# Antibody Fv substitutions against salmonid cystatin-B

The target was cystatin-B from Salmonidae: IMMCGGAAQVKDATPEVQQICDKMKPHAEEKAGKKFDVFTAKTFTTQVVAGTNFFIKVHVGGDEFMHLCVHKTLPHAGGKLELHRVQTPKTHNDPIGFF

The starting Fv, numbered sequentially along each chain, was: VH: QVQLVQSGAEVKKPGSSVKVSCKASGGDFEYFTIGWVRQAPGQGLEWVGSVSRYFDKTNYARKFQGRVTITADKSSNIAYMELTSLRFEDTAVYYCARVKPGIVTDGGDGSLSEIDVWGQGTTVTVSS VL: QSALTQPPSASGSPGQSVTISCTGTYNDIGRYNYVSWYQQHAGKVPKLMIFEVSKRPSGVPDRFSGSKSGNTASLTVSGLQAEDEADYYCSSPVFGTRTVVFGGGTKLTVL

Structure prediction before any mutation:
């Protein structure tokens, strides 16, 4: 039996995804070592684990983007957000995916 | 390029205190977590504690609780480690370090990760 | 605070591979993917060789590699060279604290 888990569906950011980015912005800045005046979610995909991993493409001004891996814990664990990884710099043409 | 430059060597008597400084350059100090690691002669690395100005968080290894104070002055880009009630076994090289965040939560807590920048070390000798 | 367990020494001949182990608990190495490895030559400051279990900083040759399985992390040095002779330390964050714990160190000798 082939394992289920082909290419993730990429979606346009929603207000909920932007709220996740806003909460993670200080942590993303700490990991990147600089401030961002622009921090706008563009696209995202998800991965079901014990909770949900959000992989989010974020515009950070000009032609610069970054990718976030944010884990949201299950509701019974409090639905907490954890910033796991960042990738920077990225370009407009770098598609979001699992990492 | 981030650099950490520490204050010079200290010779202290038992029961006294030492305050080691660590000046950062080449980055945005507000976002740094500055950790302190010591190494006694011929021994391994030992975590002392850390400070993060951005999240207003400090922590200390249990062994040093009550004797160590770690602070950071954003206006000067200097972090400090003060160790009181010095003992002979506190003789060591004390390193300041920039510590990268590991997993962080929406409350600003979480874990630490790697040290990517080390200061040159400050030798503290405790002798009578 | 518990130290991570490393063998006190390791050795190999030039060109060979050496693996150094680092064993902790579920609450450190087992829980997080933030194992780091540091190289320290005598009289020098430590240098980051591996972070996040298996990642190399810029300038670290690919003959240094890292992995983990359960509560044990490993550093492998392949194509061993004389300049690899140094002390090696692993580290991990500890769950429930905002602290880091180090291994006791491994002295790597190149024969």
């Amino acid at each position: 039996i082939m394992m289920c888990g082909g290419a993730a569906q990429v979606k346009d950011a929603t207000p909920e995804v932007q709220q996740i980015c806003d909460k993670m912005k200080p942590h993303a800045e700490e990991k990147a070592g600089k401030k961002f005046d622009v921090f706008t979610a563009k696209t995202f995909t998800t991965q079901v684990v014990a909770g949900t991993n959000f992989f989010i493409k974020v515009h950070v001004g000009g032609d610069e983007f970054m990718h976030l891996c944010v884990h949201k814990t299950l509701p019974h664990a409090g639905g907490k957000l954890e910033l796991h990884r960042v990738q920077t710099p990225k370009t407009h043409n770098d598609p979001i995916g699992f990492f | 390029q981030v650099q950490l430059v520490q204050s010079g060597a200290e010779v202290k008597k038992p029961g006294s205190s030492v305050k080691v400084s660590c000046k950062a350059s080449g980055g945005d100090f507000e976002y740094f977590t500055i950790g302190w690691v010591r190494q006694a002669p011929g021994q391994g690395l030992e975590w002392v504690g850390s400070v993060s100005r951005y999240f207003d968080k400090t922590n200390y290894a249990r062994k040093f609780q009550g004797r160590v104070t770690i602070t950071a002055d954003k206006s000067s880009n200097i972090a400090y480690m003060e160790l009181t009630s010095l003992r002979f076994e506190d003789t060591a090289v004390y390193y300041c370090a920039r510590v990268k965040p590991g997993i962080v939560t929406d409350g600003g807590d979480g874990s630490l990760s790697e040290i990517d920048v080390w200061g040159q070390g400050t030798t503290v000798t405790v002798s009578s | 605070q518990s130290a991570l367990t490393q063998p006190p020494s390791a050795s190999g001949s030039p060109g060979q591979s050496v693996t150094i182990s680092c064993t902790g608990t579920y609450n450190d190495i087992g829980r997080y993917n933030y194992v780091s490895w540091y190289q320290q030559h005598a009289g020098k400051v430590p240098k980051l060789m591996i972070f996040e279990v298996s990642k190399r900083p810029s300038g670290v040759p690919d003959r240094f590699s890292g992995s983990k399985s359960g509560n044990t992390a490993s550093l492998t040095v392949s194509g061993l060279q004389a300049e690899d002779e140094a002390d090696y330390y692993c580290s991990s964050p500890v769950f429930g604290t905002r602290t880091v714990v180090f291994g006791g160190g491994t002295k790597l000798t190149v024969l």

All structures and binding outcomes here were computed, and none was measured in an experiment.

## The VH loops along the target helix

The first mutant combined isoleucine in place of VH Tyr31, alanine in place of VH Gly102 and glutamate in place of VH Asp106, and the predicted outcome was a large improvement. Tyr31 had rested against target Glu29, Glu30 and Lys35, whereas Ile31 lay along the loop of Gly33, Lys34 and Lys35. Ala102 kept the main-chain hydrogen bond to target Lys31, and Glu106 added one to target His27. VH Asp28 also reached target Lys35, and VL Tyr34 bonded to target Lys31. No single substitution could be credited, and all three entered the working design.

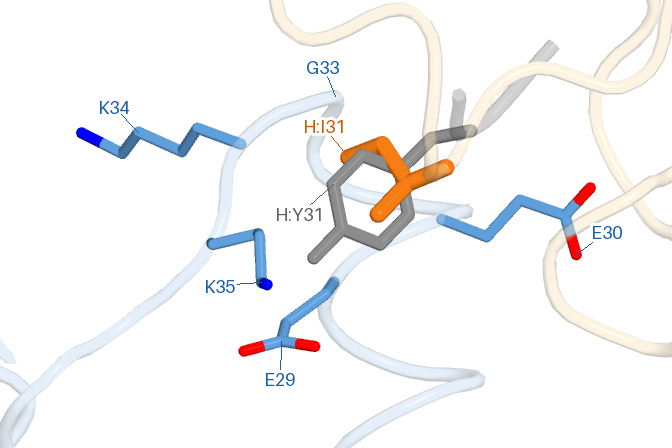
Isoleucine in place of VH Tyr31 near target Glu29, Glu30 and Gly33 to Lys35, with the old side chain gray, the new one orange and the target blue. The close-ups each come from a single predicted structure, whose polar contacts are dashed; the discussion ignores those that don't recur across predictions.

Arginine in place of VH Tyr54, compared with the working design, produced tighter predicted binding. Tyrosine had packed against target Pro26 and hydrogen-bonded to target Glu29. Arginine kept the packing, bonded to the Pro26 backbone and formed a salt bridge with Glu29, while VH Asp28 paired with target Lys35. These gains apparently outweighed bringing a positive charge near Lys35, and Arg54 was carried forward.

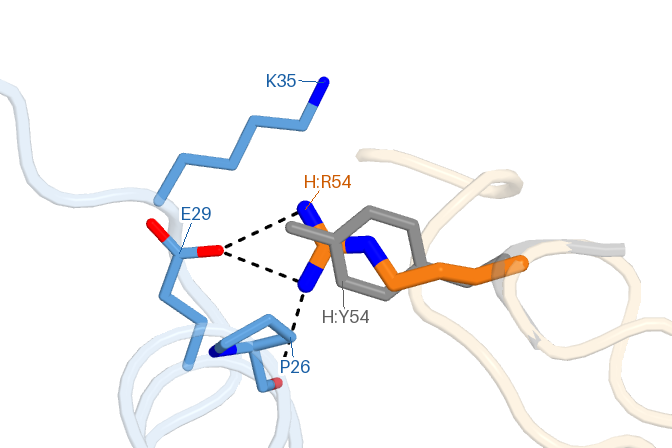
Arginine in place of VH Tyr54, with target Pro26, Glu29 and Lys35.

With asparagine in place of VH Asp28, serine in place of VH Gly107 and asparagine in place of VL Tyr32, predicted binding held about steady. Asn28 still touched target Lys35 but could not form the salt bridge, and Ser107 only grazed target His27, as glycine had. Asn32 gave up the tyrosine's contact with target His84, while VH Glu106 picked up target Met24. The working design stayed as it was.

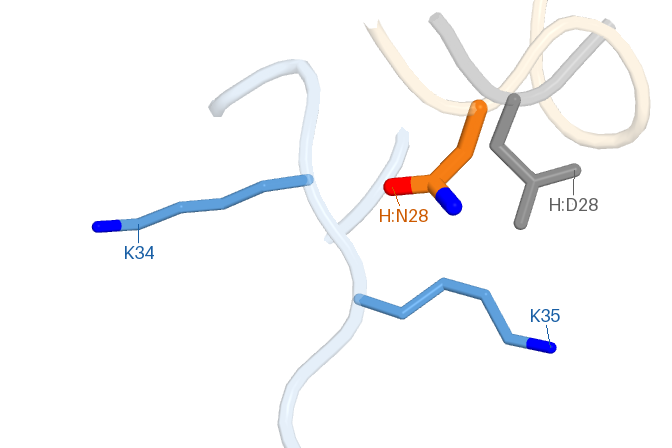
Asparagine in place of VH Asp28, with target Lys34 and Lys35.

Modelled next were leucine in place of VH Arg54, tryptophan in place of VH Phe55 and leucine in place of VH Glu106, which appeared to impair binding severely. Leu54 lost the salt bridge to target Glu29 and hardly reached target Pro26. Leu106 lay against target Lys23 and Met24 without the bond to target His27. Trp55 kept the packing on Pro26 and His27 and added a hydrogen bond to target Glu30. The lost polar contacts were a plausible cause, though the blame could not be divided.

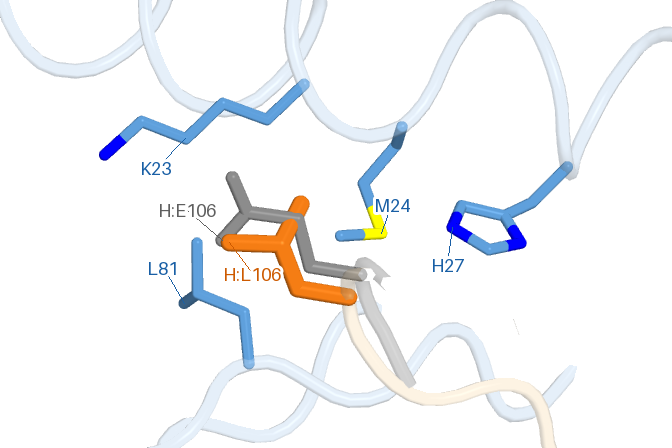
Leucine in place of VH Glu106, with target Lys23, Met24, His27 and Leu81.

## CDR-H3 and the neighbouring VL loop

The predicted outcome of phenylalanine in place of VH Glu106 was a loss. The ring still packed against target Lys23, but the main-chain bond to target His27 disappeared. A side chain can influence where its own backbone sits, so the bulky ring may have shifted the loop.

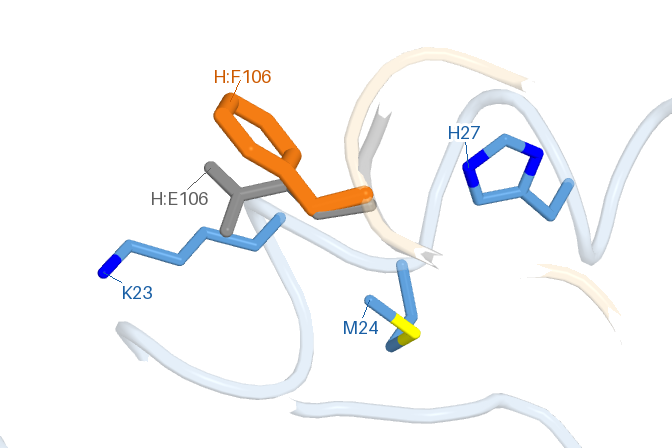
Phenylalanine in place of VH Glu106, with target Lys23, Met24 and His27.

Arginine in place of VH Gly108 produced much looser binding in the model. Both residues merely brushed target His27, and the changes showed up next door: VH Thr105 and Glu106 lost their main-chain bonds to His27, and Glu106 traded target Lys23 for Leu81. Glycine allows backbone angles that other residues resist, and the loop probably relied on that freedom or lacked room for arginine.

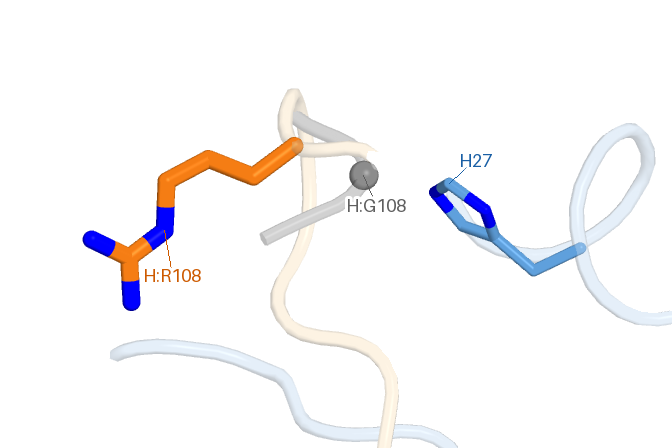
Arginine in place of VH Gly108, with target His27.

When glutamate was introduced in place of VL Tyr32, predicted binding tightened. Tyrosine had leaned on target His84, while glutamate made no lasting contact, and VH Glu106 gained target Met24. The contacts did not explain the gain, since the earlier mutant containing Asn32 had shown the same shifts without benefit. A longer-range attraction to basic target residues was one possibility. Glu32 joined the working design.

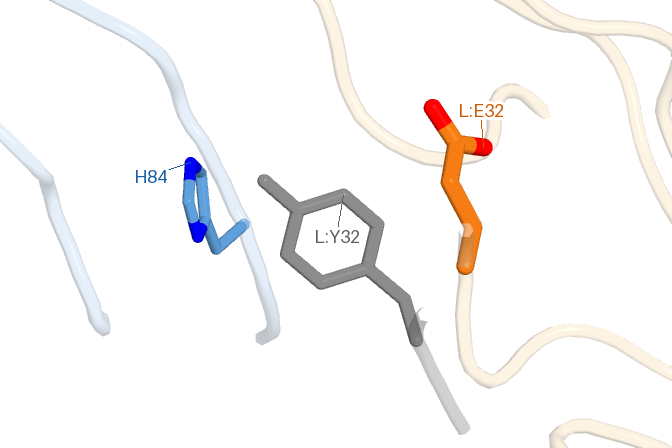
Glutamate in place of VL Tyr32, with target His84.

Tryptophan in place of VH Ile103 appeared, when modelled, to impair binding greatly. It packed against the same target strand residues, Glu82 and His84, but VL Tyr34 lost its hydrogen bond to target Lys31. The large indole may have crowded the spot where CDR-H3 and VL met the target.

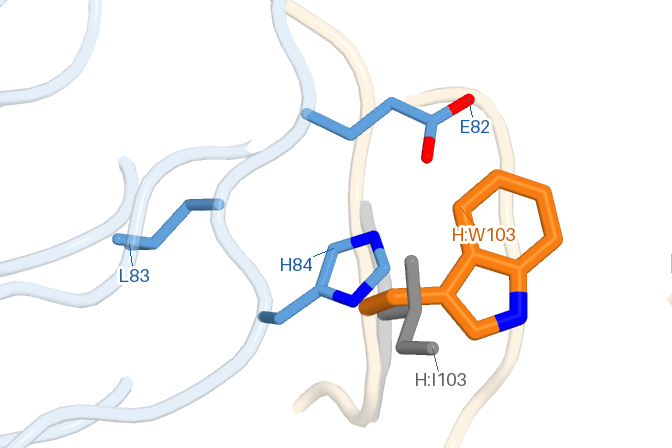
Tryptophan in place of VH Ile103, with target Glu82, Leu83 and His84.

## Contacts from target Lys23 to Lys35

Tyrosine in place of VH Ile31, glycine in place of VH Ala102 and tyrosine in place of VL Glu32 restored three starting residues, and the predicted outcome was a large loss. Tyr31 touched target Glu29 and Lys35 but missed Gly33 and Lys34, and both VH Asp28 and VH Glu30 lost their salt bridges to Lys35. Gly102 kept its bond to target Lys31, and Tyr32 found no stable partner. The contacts suggested that the smaller isoleucine let CDR-H1 settle against the target loop, although position 31 was never changed alone.

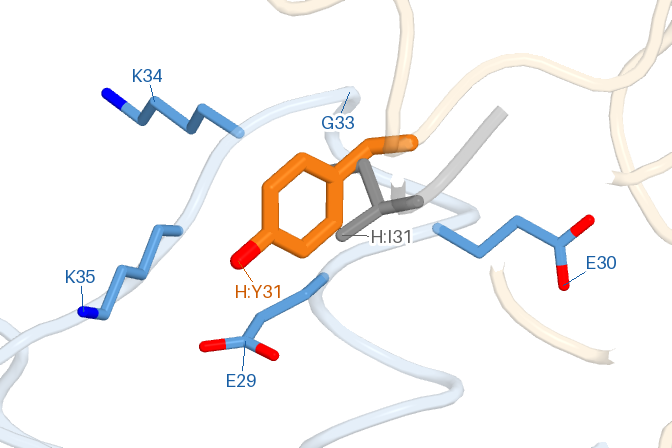
Tyrosine in place of VH Ile31, with target Glu29, Glu30 and Gly33 to Lys35.

Arginine in place of VH Asp28, leucine in place of VH Phe55 and arginine in place of VH Pro101 together produced far looser predicted binding. Arg28 lost contact with target Lys35, as might be expected of like charges, and Leu55 only skimmed target His27 and Glu30. Arg101 gained a salt bridge with target Glu30 but lost the proline's packing on target Lys31. VH Lys100 also stopped packing on Lys31, and VL Tyr34 lost its bonds to Lys31 and target His84. The new ion pair seemingly could not offset such wide disruption.

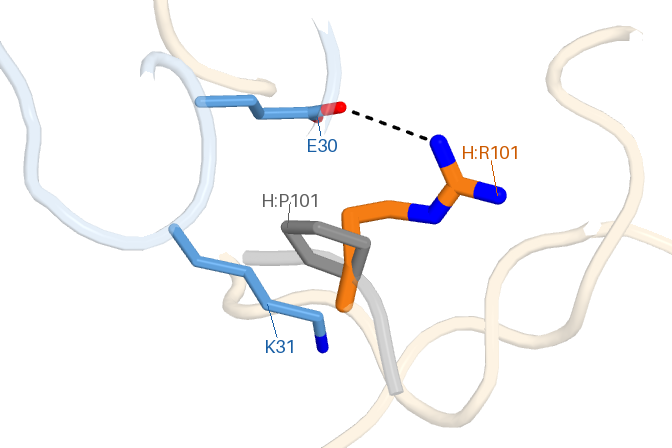
Arginine in place of VH Pro101, with target Glu30 and Lys31.

With methionine in place of VH Glu106, the model showed looser binding. Methionine packed against target Lys23, Met24 and Leu81, but the main-chain bonds to target His27 and Leu81 were gone. Leucine, phenylalanine and methionine had all lost the His27 bond, suggesting that hydrophobic packing here could not replace the loop geometry seen with glutamate.

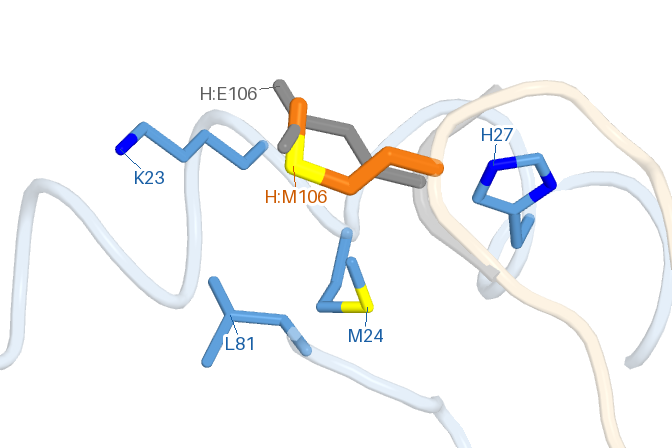
Methionine in place of VH Glu106, with target Lys23, Met24, His27 and Leu81.

Glutamine in place of VH Glu30, threonine in place of VH Phe55 and asparagine in place of VH Pro101 were modelled together and appeared to impair binding severely. The original residues had supplied, respectively, a salt bridge to target Lys35, packing on target Pro26 and His27, and packing on target Glu30 and Lys31. The mutant could not be placed reliably on the target, so there were no new contacts to interpret.

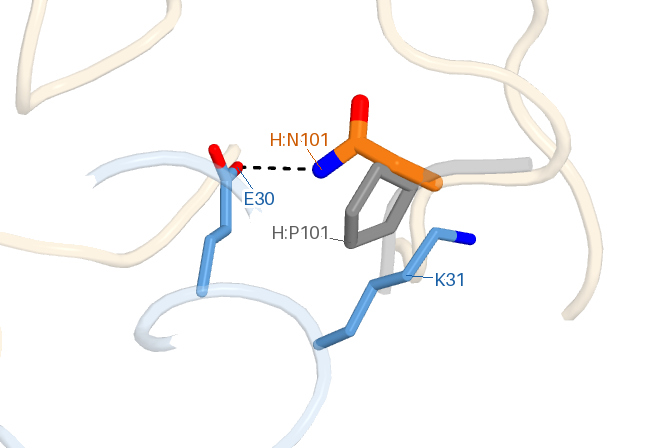
Asparagine in place of VH Pro101, with target Glu30 and Lys31.

## Individual positions around the interface

The predicted outcome of asparagine in place of VH Asp28, this time alone, was essentially no change. The amide stayed against target Lys35 without the salt bridge. Exposed ion pairs often contribute little because water competes for both charges, which may have been the case here.

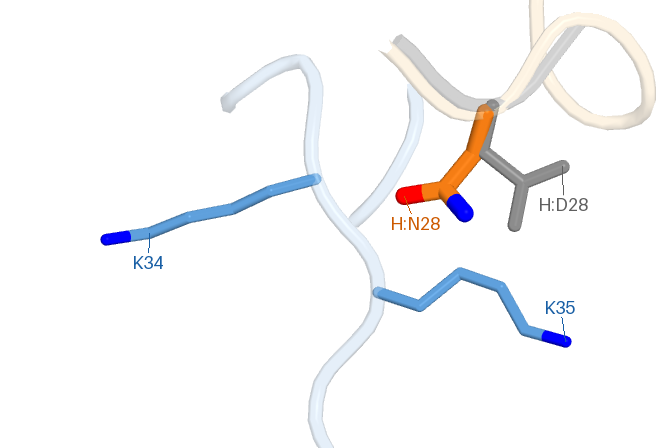
Asparagine in place of VH Asp28, with target Lys34 and Lys35.

Alanine in place of VH Asp28 produced predicted binding about equivalent to that of the working design. Even a methyl group kept contact with target Lys35, so neither charge nor polarity seemed necessary. VH Glu30, which also paired with that lysine, may have been enough.

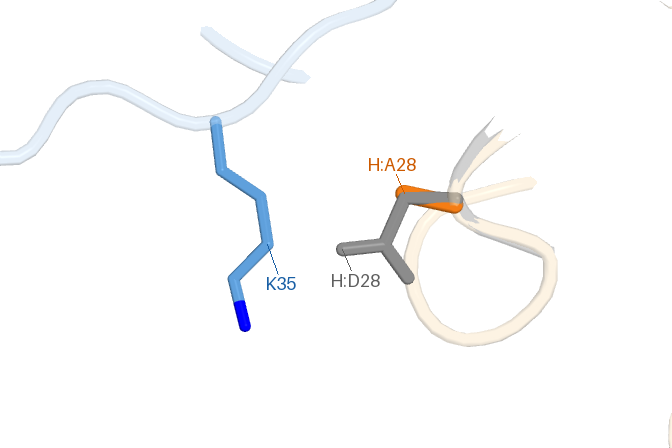
Alanine in place of VH Asp28, with target Lys35.

When aspartate was introduced in place of VH Gly107, predicted binding stayed about level. Like glycine and serine, it made only glancing contact with target His27. This position apparently had room for a small polar side chain but offered it no partner.

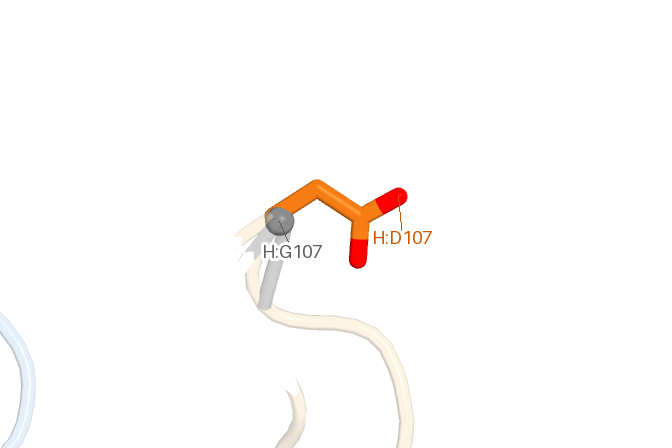
Aspartate in place of VH Gly107, with no target residue close enough to be drawn.

Tryptophan in place of VL Tyr34 appeared to leave modelled binding much the same. Tyrosine had hydrogen-bonded to target Lys31 and the backbone of target His84, whereas tryptophan simply packed against His84. The broader ring may have compensated. This also suggested that losing the Lys31 bond was not the whole explanation for the Trp103 result.

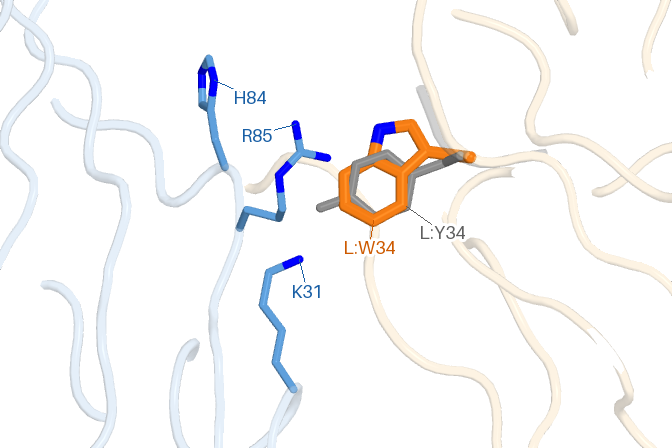
Tryptophan in place of VL Tyr34, with target Lys31, His84 and Arg85.

For isoleucine in place of VH Phe55, the predicted outcome was little change. The packing on target Pro26 and His27 vanished, but VH Arg54 rearranged. It gave up its bonds to target Glu29 and the Pro26 backbone, moved away from target Lys35, and engaged His27 and target Glu30. The flexible arginine plausibly covered for the missing ring.

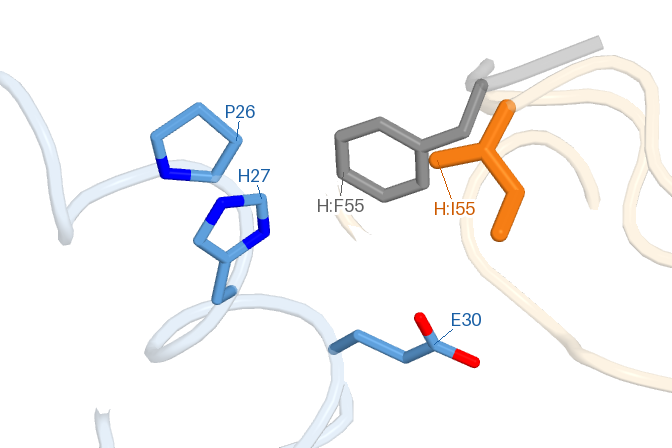
Isoleucine in place of VH Phe55, with target Pro26, His27 and Glu30.

Tyrosine in place of VH Arg54 produced looser predicted binding than the working design. It packed on target Pro26 and hydrogen-bonded to target Glu29, but lacked the salt bridge and the bond to the Pro26 backbone. VH Phe55 gained contact with target Glu30, while VH Asp28 lost its ion pair and VH Glu106 its main-chain bond to target Leu81. The reversal supported the earlier preference for arginine.

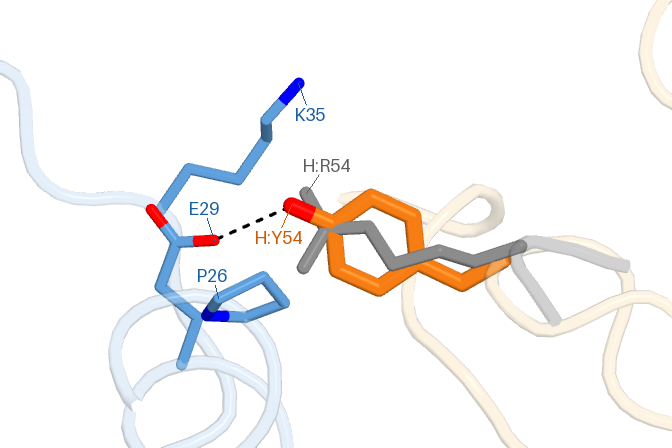
Tyrosine in place of VH Arg54, with target Pro26, Glu29 and Lys35.

## What the target wanted from a binder

The best design carried VH Ile31, Arg54, Ala102 and Glu106 with VL Glu32. It had a confidently modelled interface and was predicted to bind far better than the starting Fv.

Its sequence was: VH: QVQLVQSGAEVKKPGSSVKVSCKASGGDFEIFTIGWVRQAPGQGLEWVGSVSRRFDKTNYARKFQGRVTITADKSSNIAYMELTSLRFEDTAVYYCARVKPAIVTEGGDGSLSEIDVWGQGTTVTVSS VL: QSALTQPPSASGSPGQSVTISCTGTYNDIGRENYVSWYQQHAGKVPKLMIFEVSKRPSGVPDRFSGSKSGNTASLTVSGLQAEDEADYYCSSPVFGTRTVVFGGGTKLTVL

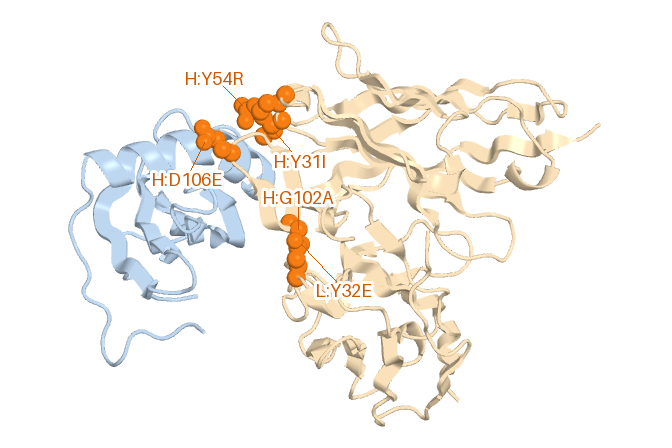
The whole final complex, with the target pale blue, the binder pale orange and the side chains that differ from the start as orange spheres.

The predictions favored a CDR-H3 held against the target largely through its main chain. VH Pro101 and Ala102 bonded to target Lys31, VH Thr105 and Glu106 to target His27, and VH Val104 and Glu106 to the strand backbone at target Leu83 and Leu81. The preferred side chains were isoleucine over tryptophan at VH 103, glutamate over hydrophobic residues at VH 106, and glycine over arginine at VH 108. Keeping VH Pro101 looked prudent, though it was only replaced alongside other substitutions.

Along the helix and adjoining loop, the predictions favored arginine at VH 54, within reach of target Pro26 and Glu29. Isoleucine at VH 31, lying along target Gly33 to Lys35, and alanine at VH 102 were supported only as parts of combinations. Glutamate was preferred to tyrosine at VL 32 despite making no steady contact. VH 28, 55 and 107 and VL 34 each tolerated the single substitutions tried.

Above all, the predictions argued against bulky or hydrophobic substitutions in CDR-H3 that disturbed its hydrogen bonds or its neighbours, even when the new side chain itself packed against the target.